Substitutions in a minibinder against UPF0102 protein A2563_05175

The target is UPF0102 protein A2563_05175, from the Patescibacteria group.

Target sequence: MTRQNKNLGDWGEAQACSFLERHGFKIIERNYHTTMGEIDVIATKGDDYYFVEVKTRKNSEFANDGSITYFKKRRMQKAVRAYCYARDVGNKSLILAGLIVEVKKIEGKLGFRFCVMS

Starting minibinder sequence: NEEERRKEVKERVKKVLKELDEKIEEEERKGDSDDPDVIKLLRRAKSLLRGILEGEDIPVKVKVELTQYGDQYALWIYEEEDLD

Computed backbone of the complex, before any changes:
Amino acid sequence: MTRQNKNLGDWGEAQACSFLERHGFKIIERNYHTTMGEIDVIATKGDDYYFVEVKTRKNSEFANDGSITYFKKRRMQKAVRAYCYARDVGNKSLILAGLIVEVKKIEGKLGFRFCVMS
Amino acid sequence: NEEERRKEVKERVKKVLKELDEKIEEEERKGDSDDPDVIKLLRRAKSLLRGILEGEDIPVKVKVELTQYGDQYALWIYEEEDLD
Repeated sequence: MTRQNKNLGDWGEAQACSFLERHGFKIIERNYHTTMGEIDVIATKGDDYYFVEVKTRKNSEFANDGSITYFKKRRMQKAVRAYCYARDVGNKSLILAGLIVEVKKIEGKLGFRFCVMS
Repeated sequence: NEEERRKEVKERVKKVLKELDEKIEEEERKGDSDDPDVIKLLRRAKSLLRGILEGEDIPVKVKVELTQYGDQYALWIYEEEDLD
């Protein structure tokens, strides 16, 4: 990864956390590392735990929302189990979610696409 | 004009809430224990959408969509803001 791509990702993740907080989520942890992978954002709303994959996009509608759901779900579930064991999280609802932060430079807009899936 | 757009978002959210209620009733009538997670997701989607309605400000540029993916559901919340 280039230094510029890392900086965009870090900025996008901050925007994602701001979006989540505006919608009543409490951010618990960011960039949690396990041997099974990394969890970008861990947040709660009420008694529910949300494990959020964050992607930041520029100048494009090519982000396939399904790509968050299809190939990452199994790996994410393993990382979530590791997190819950390490943090003694039991008897809580564990929800997988995706959040795409889209920079629309031509329009001067910042877009958010948040998805919660079964 | 912003007030009118807030009313449009509010009406859209209420429509999706009604769709969620209908989907929950449909899933409950099936009596299929294979999908207890589906009903749970639908109820969580309701809770998220009620939070938007009960918030201090209803954003003027929020779109909400419930999609069905075979026997799975996804709640999408779209929002835009200015970059400044």

All structures and outcomes described here are computed predictions, and none has been measured in an experiment.

1. Q: The starting design is the first parent. Its loop residue L83 lies against target G108, K109 and L110, with a backbone hydrogen bond to G108. What does L83I do? A: Predicted affinity is about the same, and the parent stays. Isoleucine keeps all these contacts, suggesting that either hydrophobic shape fits.

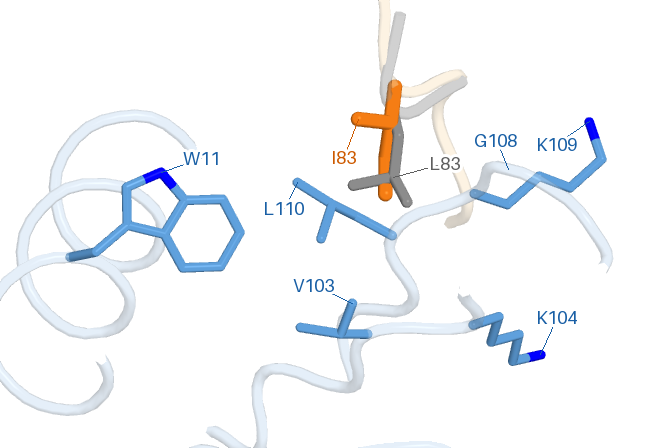
L83I near target G108, K109 and L110, with the old side chain gray, the new one orange and target residues blue. Each close-up shows one of several predicted models, with close polar atoms joined by dashes; the text counts only contacts that most of the models share.

2. Q: On the binder's second strand, L75 pairs its backbone with target V116. Binder E81 pairs with target L110, touches F112 and forms a salt bridge with R22. How does L75S/E81V fare? A: This mutant is predicted to bind worse and is dropped. It cannot be placed reliably on the target. Losing the leucine's bulk or the glutamate's charge could be responsible.

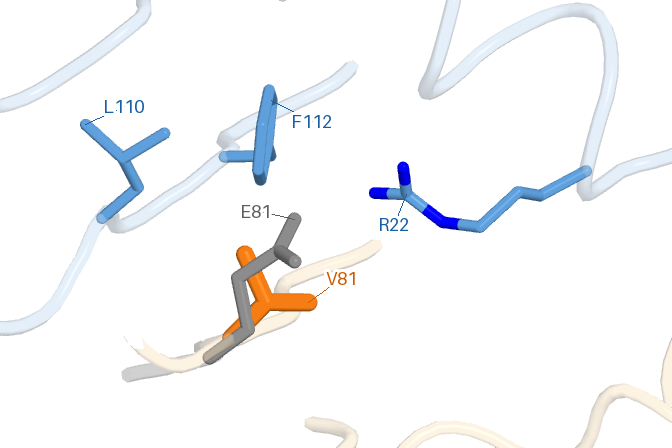
E81V beside target R22, L110 and F112.

3. Q: Binder Y69, on the first strand, touches target Y70, while binder L83 rests on target G108 to L110. What follows from Y69L/L83E? A: A predicted loss, so the parent stands. No dependable binding arrangement emerges. A charge may suit the leucine's site poorly, but removal of the aromatic ring could also matter.

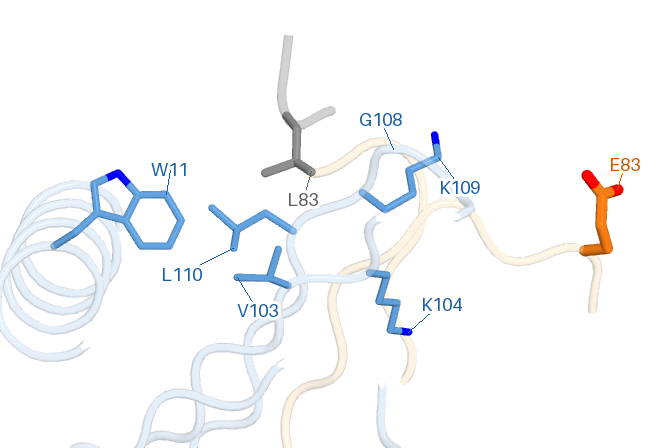
L83E overlaid on the parent's pose, near target W11, V103 and G108 to L110.

4. Q: Binder E79, in the second strand, touches target F19, bridges to R22, hydrogen-bonds to H23 and pairs its backbone with F112. What is expected of E79P? A: Predicted affinity is lower, and E79 stays. The mutant's position on the target is uncertain. Proline lacks both a carboxylate and a backbone amide hydrogen, so it probably disrupts side-chain bonding and strand pairing together.

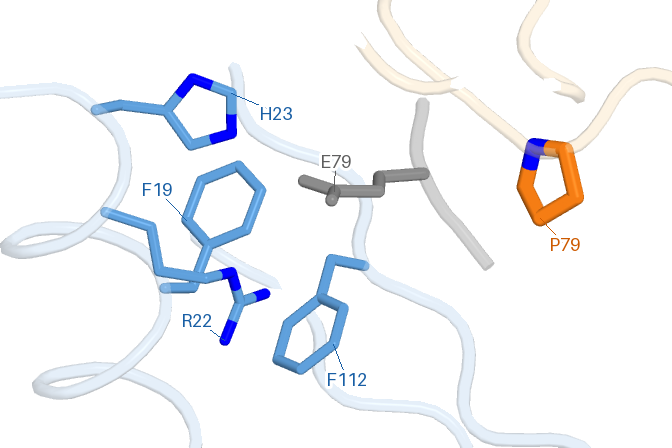
E79P overlaid on the parent's pose, with target F19, R22, H23 and F112.

5. Q: Binder W76, on the same strand, lies against target C115. What happens with W76E? A: There is a large predicted gain, and this mutant becomes the parent. E76 packs against target R113 and forms a salt bridge with it. Binder L48 now reaches target H23, and binder Y73 hydrogen-bonds to target S118, although binder I77 loses its packing with target F114 and binder E79 its bridge to target R22. An acid beside the arginine likely suits this site better than a bulky ring.

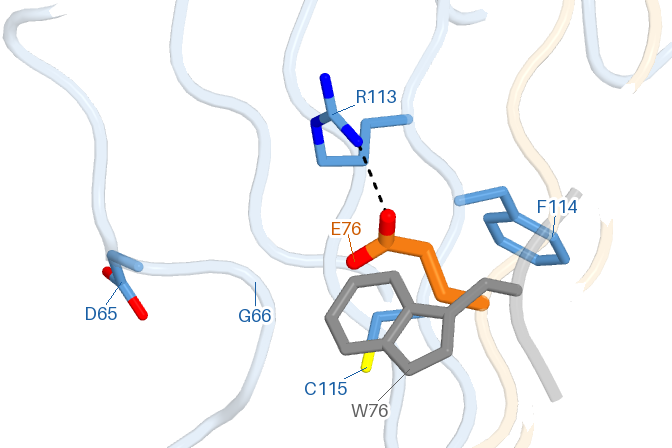
W76E beside target R113, F114 and C115.

6. Q: A45, in the binder's second helix, has no consistent target contact. How does A45Q compare with the parent? A: It is predicted to bind worse and is set aside. Q45 hydrogen-bonds to the backbone of target V116, but binder L41 loses contact with that residue, and binder L48 with target H23 and F114. The longer side chain may push the helix out of its close fit.

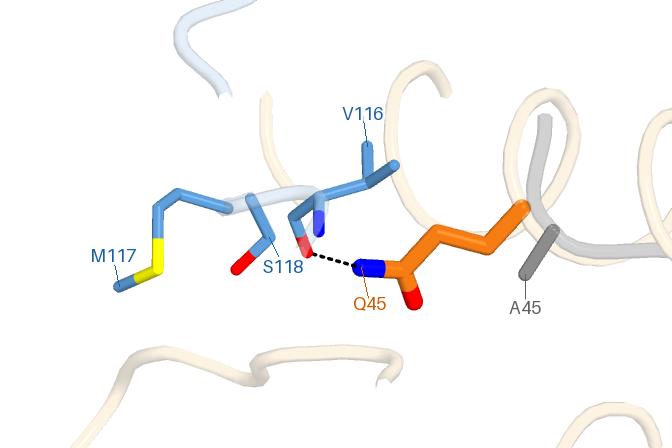
A45Q near target V116, M117 and S118, with the parent overlaid on the new pose.

7. Q: Binder E80, in the second strand, bridges to target K104 and touches K109. Binder L83 meets target G108 to L110. What does E80K/L83V do? A: Predicted affinity is much lower, and neither substitution is kept. No reliable complex is modelled. Repulsion between K80 and the target lysines is plausible, though the smaller valine may contribute.

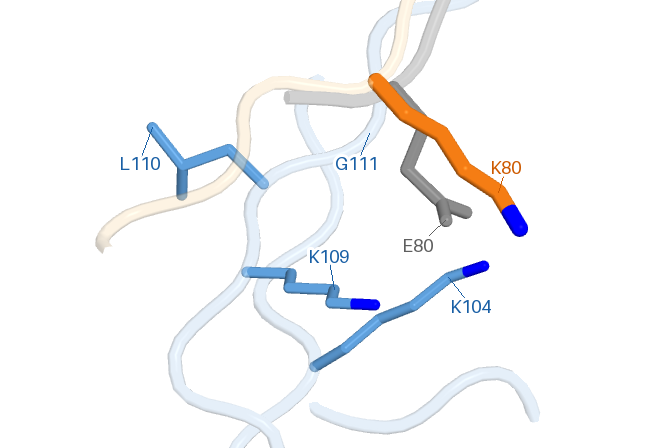
E80K beside target K104 and K109.

8. Q: L48, in the binder's second helix, nestles against target H23, F25 and F114. What is the effect of L48K? A: A large predicted loss leaves the parent in place. The mutant has no well-defined position on the target, probably because this aromatic patch favors a hydrophobic partner over a charge that is costly to bury.

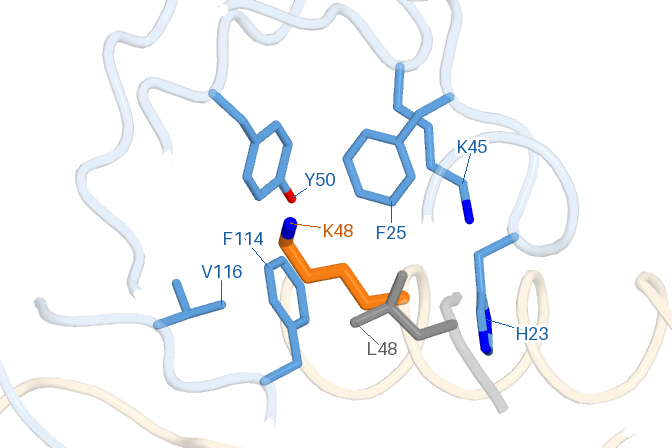
L48K overlaid on the parent's pose, among target H23, F25, K45 and F114.

9. Q: Binder loop residue D57 only grazes target R22, whereas binder E81 forms a salt bridge with it. How does D57E/E81Q fare? A: Predicted affinity is essentially unchanged, as is the parent. E57 remains marginal, while Q81 hydrogen-bonds to target R22 and keeps the L110 and F112 contacts. The charge at position 81 appears dispensable in this pairing.

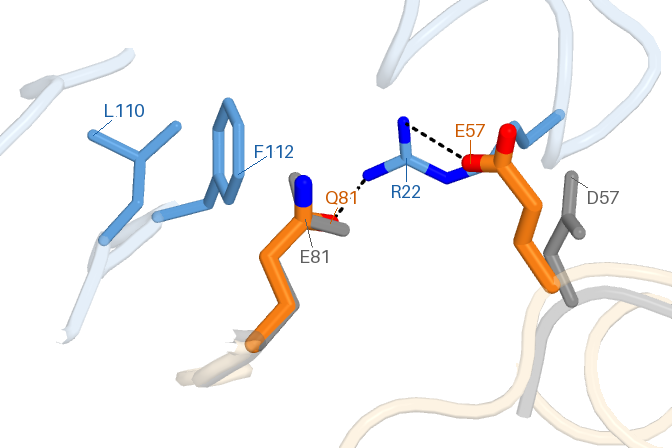
D57E/E81Q with target R22, L110 and F112.

10. Q: In this parent, binder R44 on the second helix touches target I95, and binder E80 engages target K104 and K109. What follows from R44K/E80T? A: The mutant is predicted to bind far worse and is discarded. K44 bridges to target D48, but T80 scarcely reaches the target, binder L48 leaves its aromatic patch, and binder K61 approaches the like-charged target K109. These changes probably outweigh the new bridge, though neither substitution can be blamed alone.

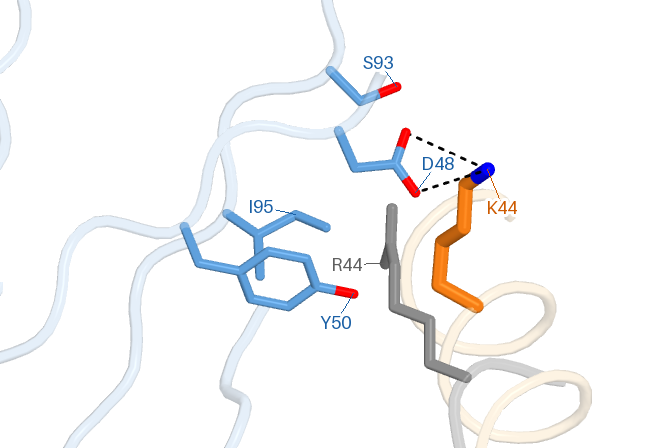
R44K near target D48, Y50, S93 and I95.

11. Q: Binder E81 contacts target R22, L110 and F112, and its strand neighbor D82 forms a salt bridge with target K109. What does E81Y/D82G do? A: It gives a predicted gain and becomes the parent. Both positions give up their salt bridges. Y81 keeps the backbone bond to target L110 and the packing on F112, while G82 just brushes target G108. Target K109 gains a contact with binder V60 and a bridge to binder E80. Aromatic packing or glycine's flexibility may help, but this mutant does not separate them.

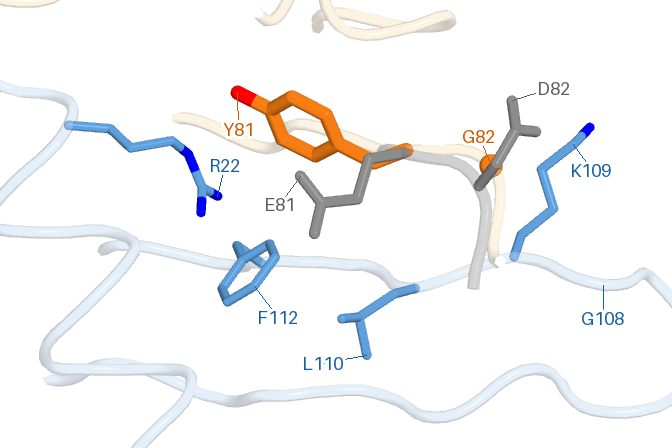
E81Y/D82G with target R22, G108, K109, L110 and F112.

12. Q: D84, the binder's C-terminal residue, makes no lasting contact with the target. What happens with D84Q? A: Predicted affinity holds level, and the parent is retained. Q84 also finds no steady partner, which may explain the indifference. The contacts of binder V60 and the salt bridge of binder E80 with target K109 disappear, suggesting that neither is essential.

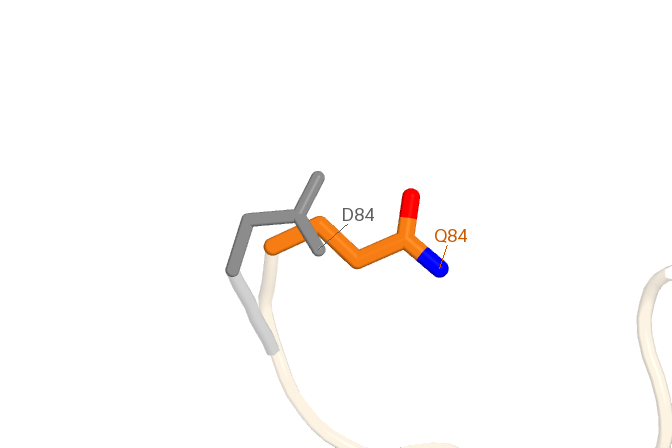
D84Q, with no target residue close enough to be drawn.

13. Q: Binder E76 bridges to target R113, and binder E79 contacts target F19, H23 and F112. How does E76Q/E79D compare? A: It brings a large predicted loss and is not kept. Q76 touches target C115 instead of R113. D79 retains its hydrogen bonds but no longer packs against target H23. Given the result for W76E, the missing salt bridge is a likely cause, although the shorter acid may share the blame.

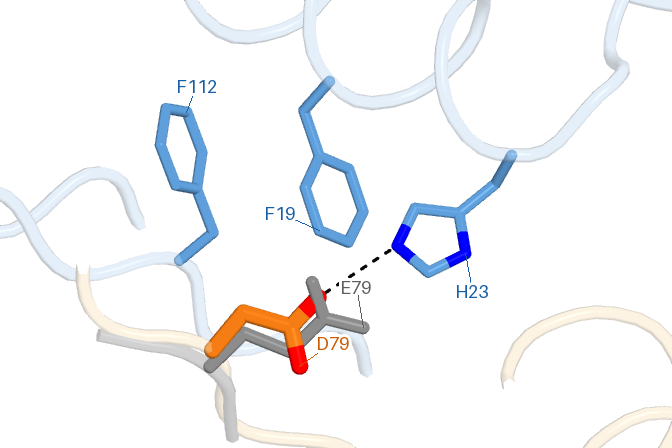
E79D beside target F19, H23 and F112.

14. Q: Binder Y81 pairs with target L110 and rests on F112. What is expected of Y81E, with G82 still in place? A: Predicted affinity is lower, so tyrosine stays. E81 keeps both contacts and restores the bridge to target R22, but binder V60 and E80 stop packing against target K109. Tyrosine thus seems to contribute in its own right, perhaps because its ring offers more than the salt bridge does.

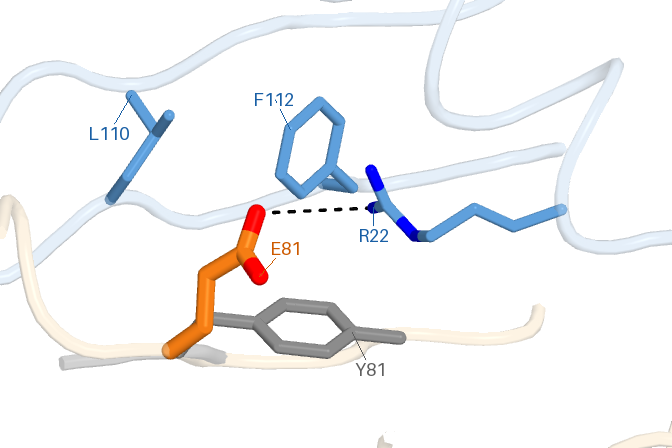
Y81E near target R22, L110 and F112.

15. Q: G51, in the binder's second helix, has no stable contact with the target. What does G51E do? A: The mutant is predicted to bind better and takes over as parent. E51 lies against target H23 and forms a salt bridge with K45. It appears to extend the interface toward a complementary charge without displacing existing contacts.

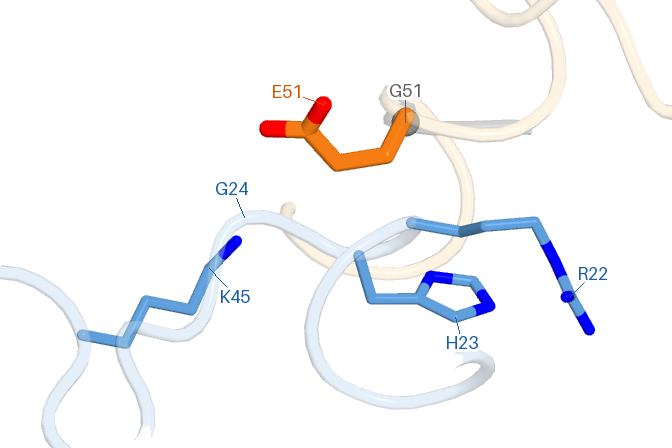
G51E beside target H23 and K45.

16. Q: Binder Y81 sits against target F112, its backbone bonded to L110. How does Y81D fare? A: Predicted affinity is far lower, and the parent stays. The modelled complex is too uncertain to show contacts. A short, charged aspartate probably cannot replace the ring's packing.

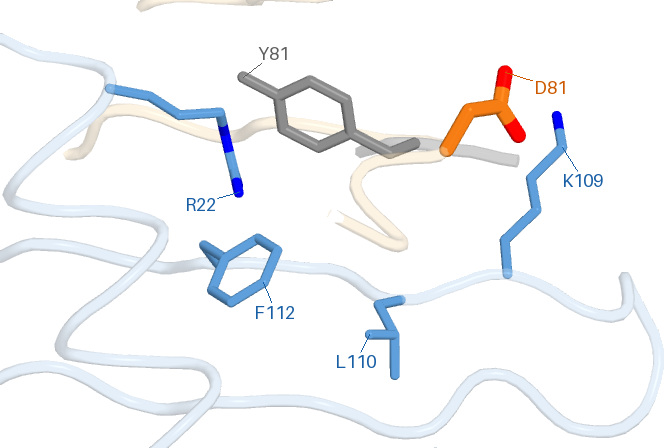
Y81D with target R22, K109, L110 and F112.

17. Q: L41, in the binder's second helix, touches target V116 and S118. What follows from L41M? A: There is no appreciable predicted change, and leucine is kept. M41 holds both contacts and adds target M117, while binder Q72 loses its packing with target K73. Either hydrophobic side chain seems adequate here.

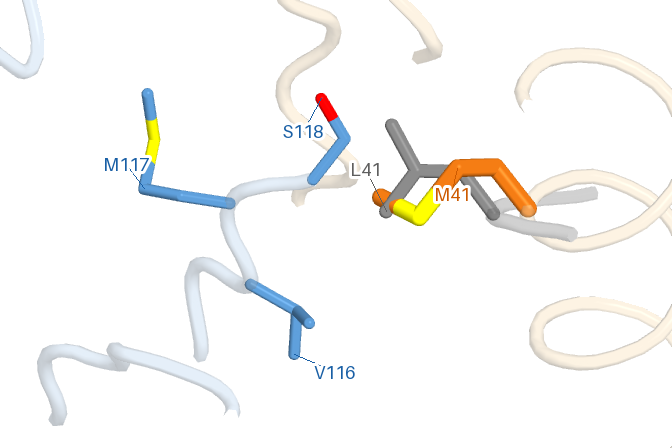
L41M beside target V116, M117 and S118.

18. Q: Binder Y81 meets target L110 through its backbone and packs against F112. What is the effect of Y81L? A: This mutant is predicted to bind much worse and is dropped. L81 preserves both contacts, and binder E80 loses its packing with target K109. The contacts hardly explain so large a loss, but hydrophobicity alone seems insufficient at this position.

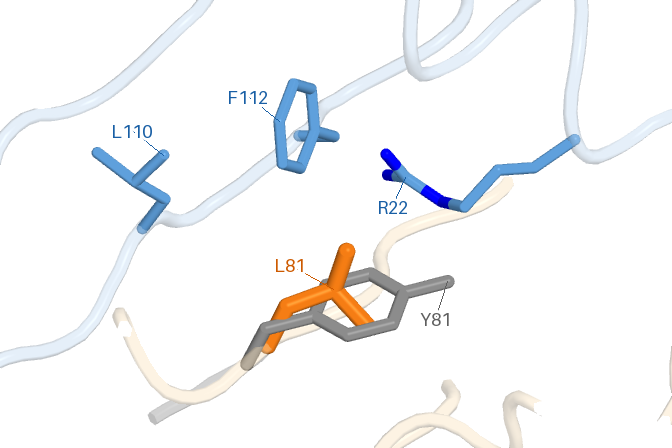
Y81L near target R22, L110 and F112.

19. Q: Binder loop residue D57 now lies against target R22. What happens with D57I? A: Predicted affinity is about the same, and the parent remains. I57 also rests on the arginine, suggesting that this contact does not depend on charge.

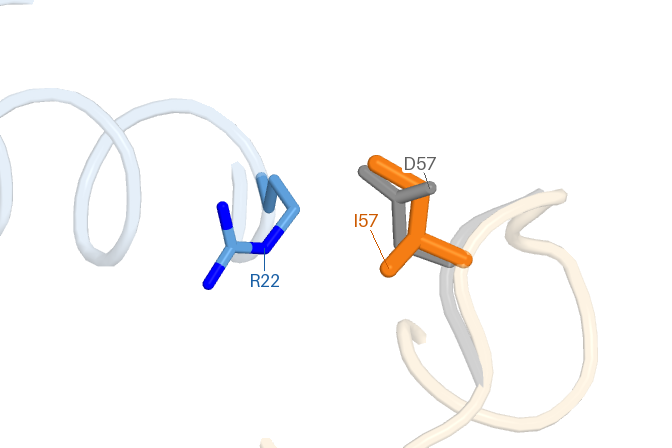
D57I beside target R22.

The best design overall is mutant 15, which carries G51E/W76E/E81Y/D82G and is predicted to bind far better than the starting design, with a confidently modelled interface.

Final sequence: NEEERRKEVKERVKKVLKELDEKIEEEERKGDSDDPDVIKLLRRAKSLLREILEGEDIPVKVKVELTQYGDQYALEIYEEYGLD

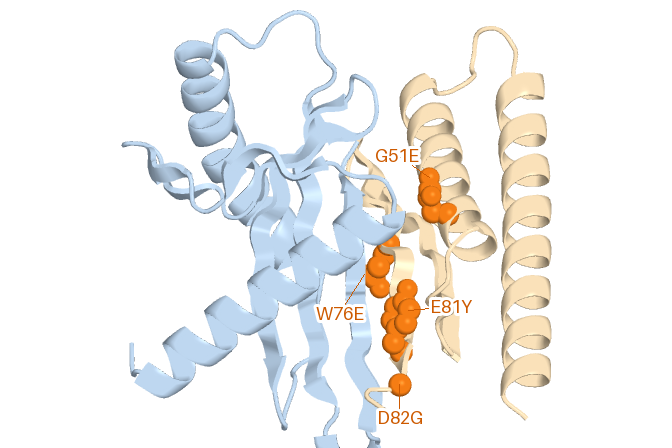
The final complex, with the target pale blue, the binder pale orange and side chains that differ from the start as orange spheres.

The predictions favor a binder whose second strand and following loop, from Y73 to L83, pair backbone to backbone with the target stretch from S118 to G108. Along it they favor glutamate at 76 facing target R113, and tyrosine at 81 against target F112, where glutamate, aspartate and leucine all do worse. Binder E79 beside target H23 and binder E80 beside target K104 look worth keeping, although the evidence comes from a proline substitution and double mutants.

On the binder's second helix, the predictions favor hydrophobic L48 against target H23, F25 and F114, glutamate at 51 reaching target K45, and a small residue at 45. Binder positions 41 and 83 accept a similar hydrophobic side chain, while 57 and 84 tolerate the substitutions tried. The things to avoid appear to be proline in the pairing strand, positive charge at the aromatic patch or near target K104 and K109, and new polar contacts that come at the expense of the helix's packing.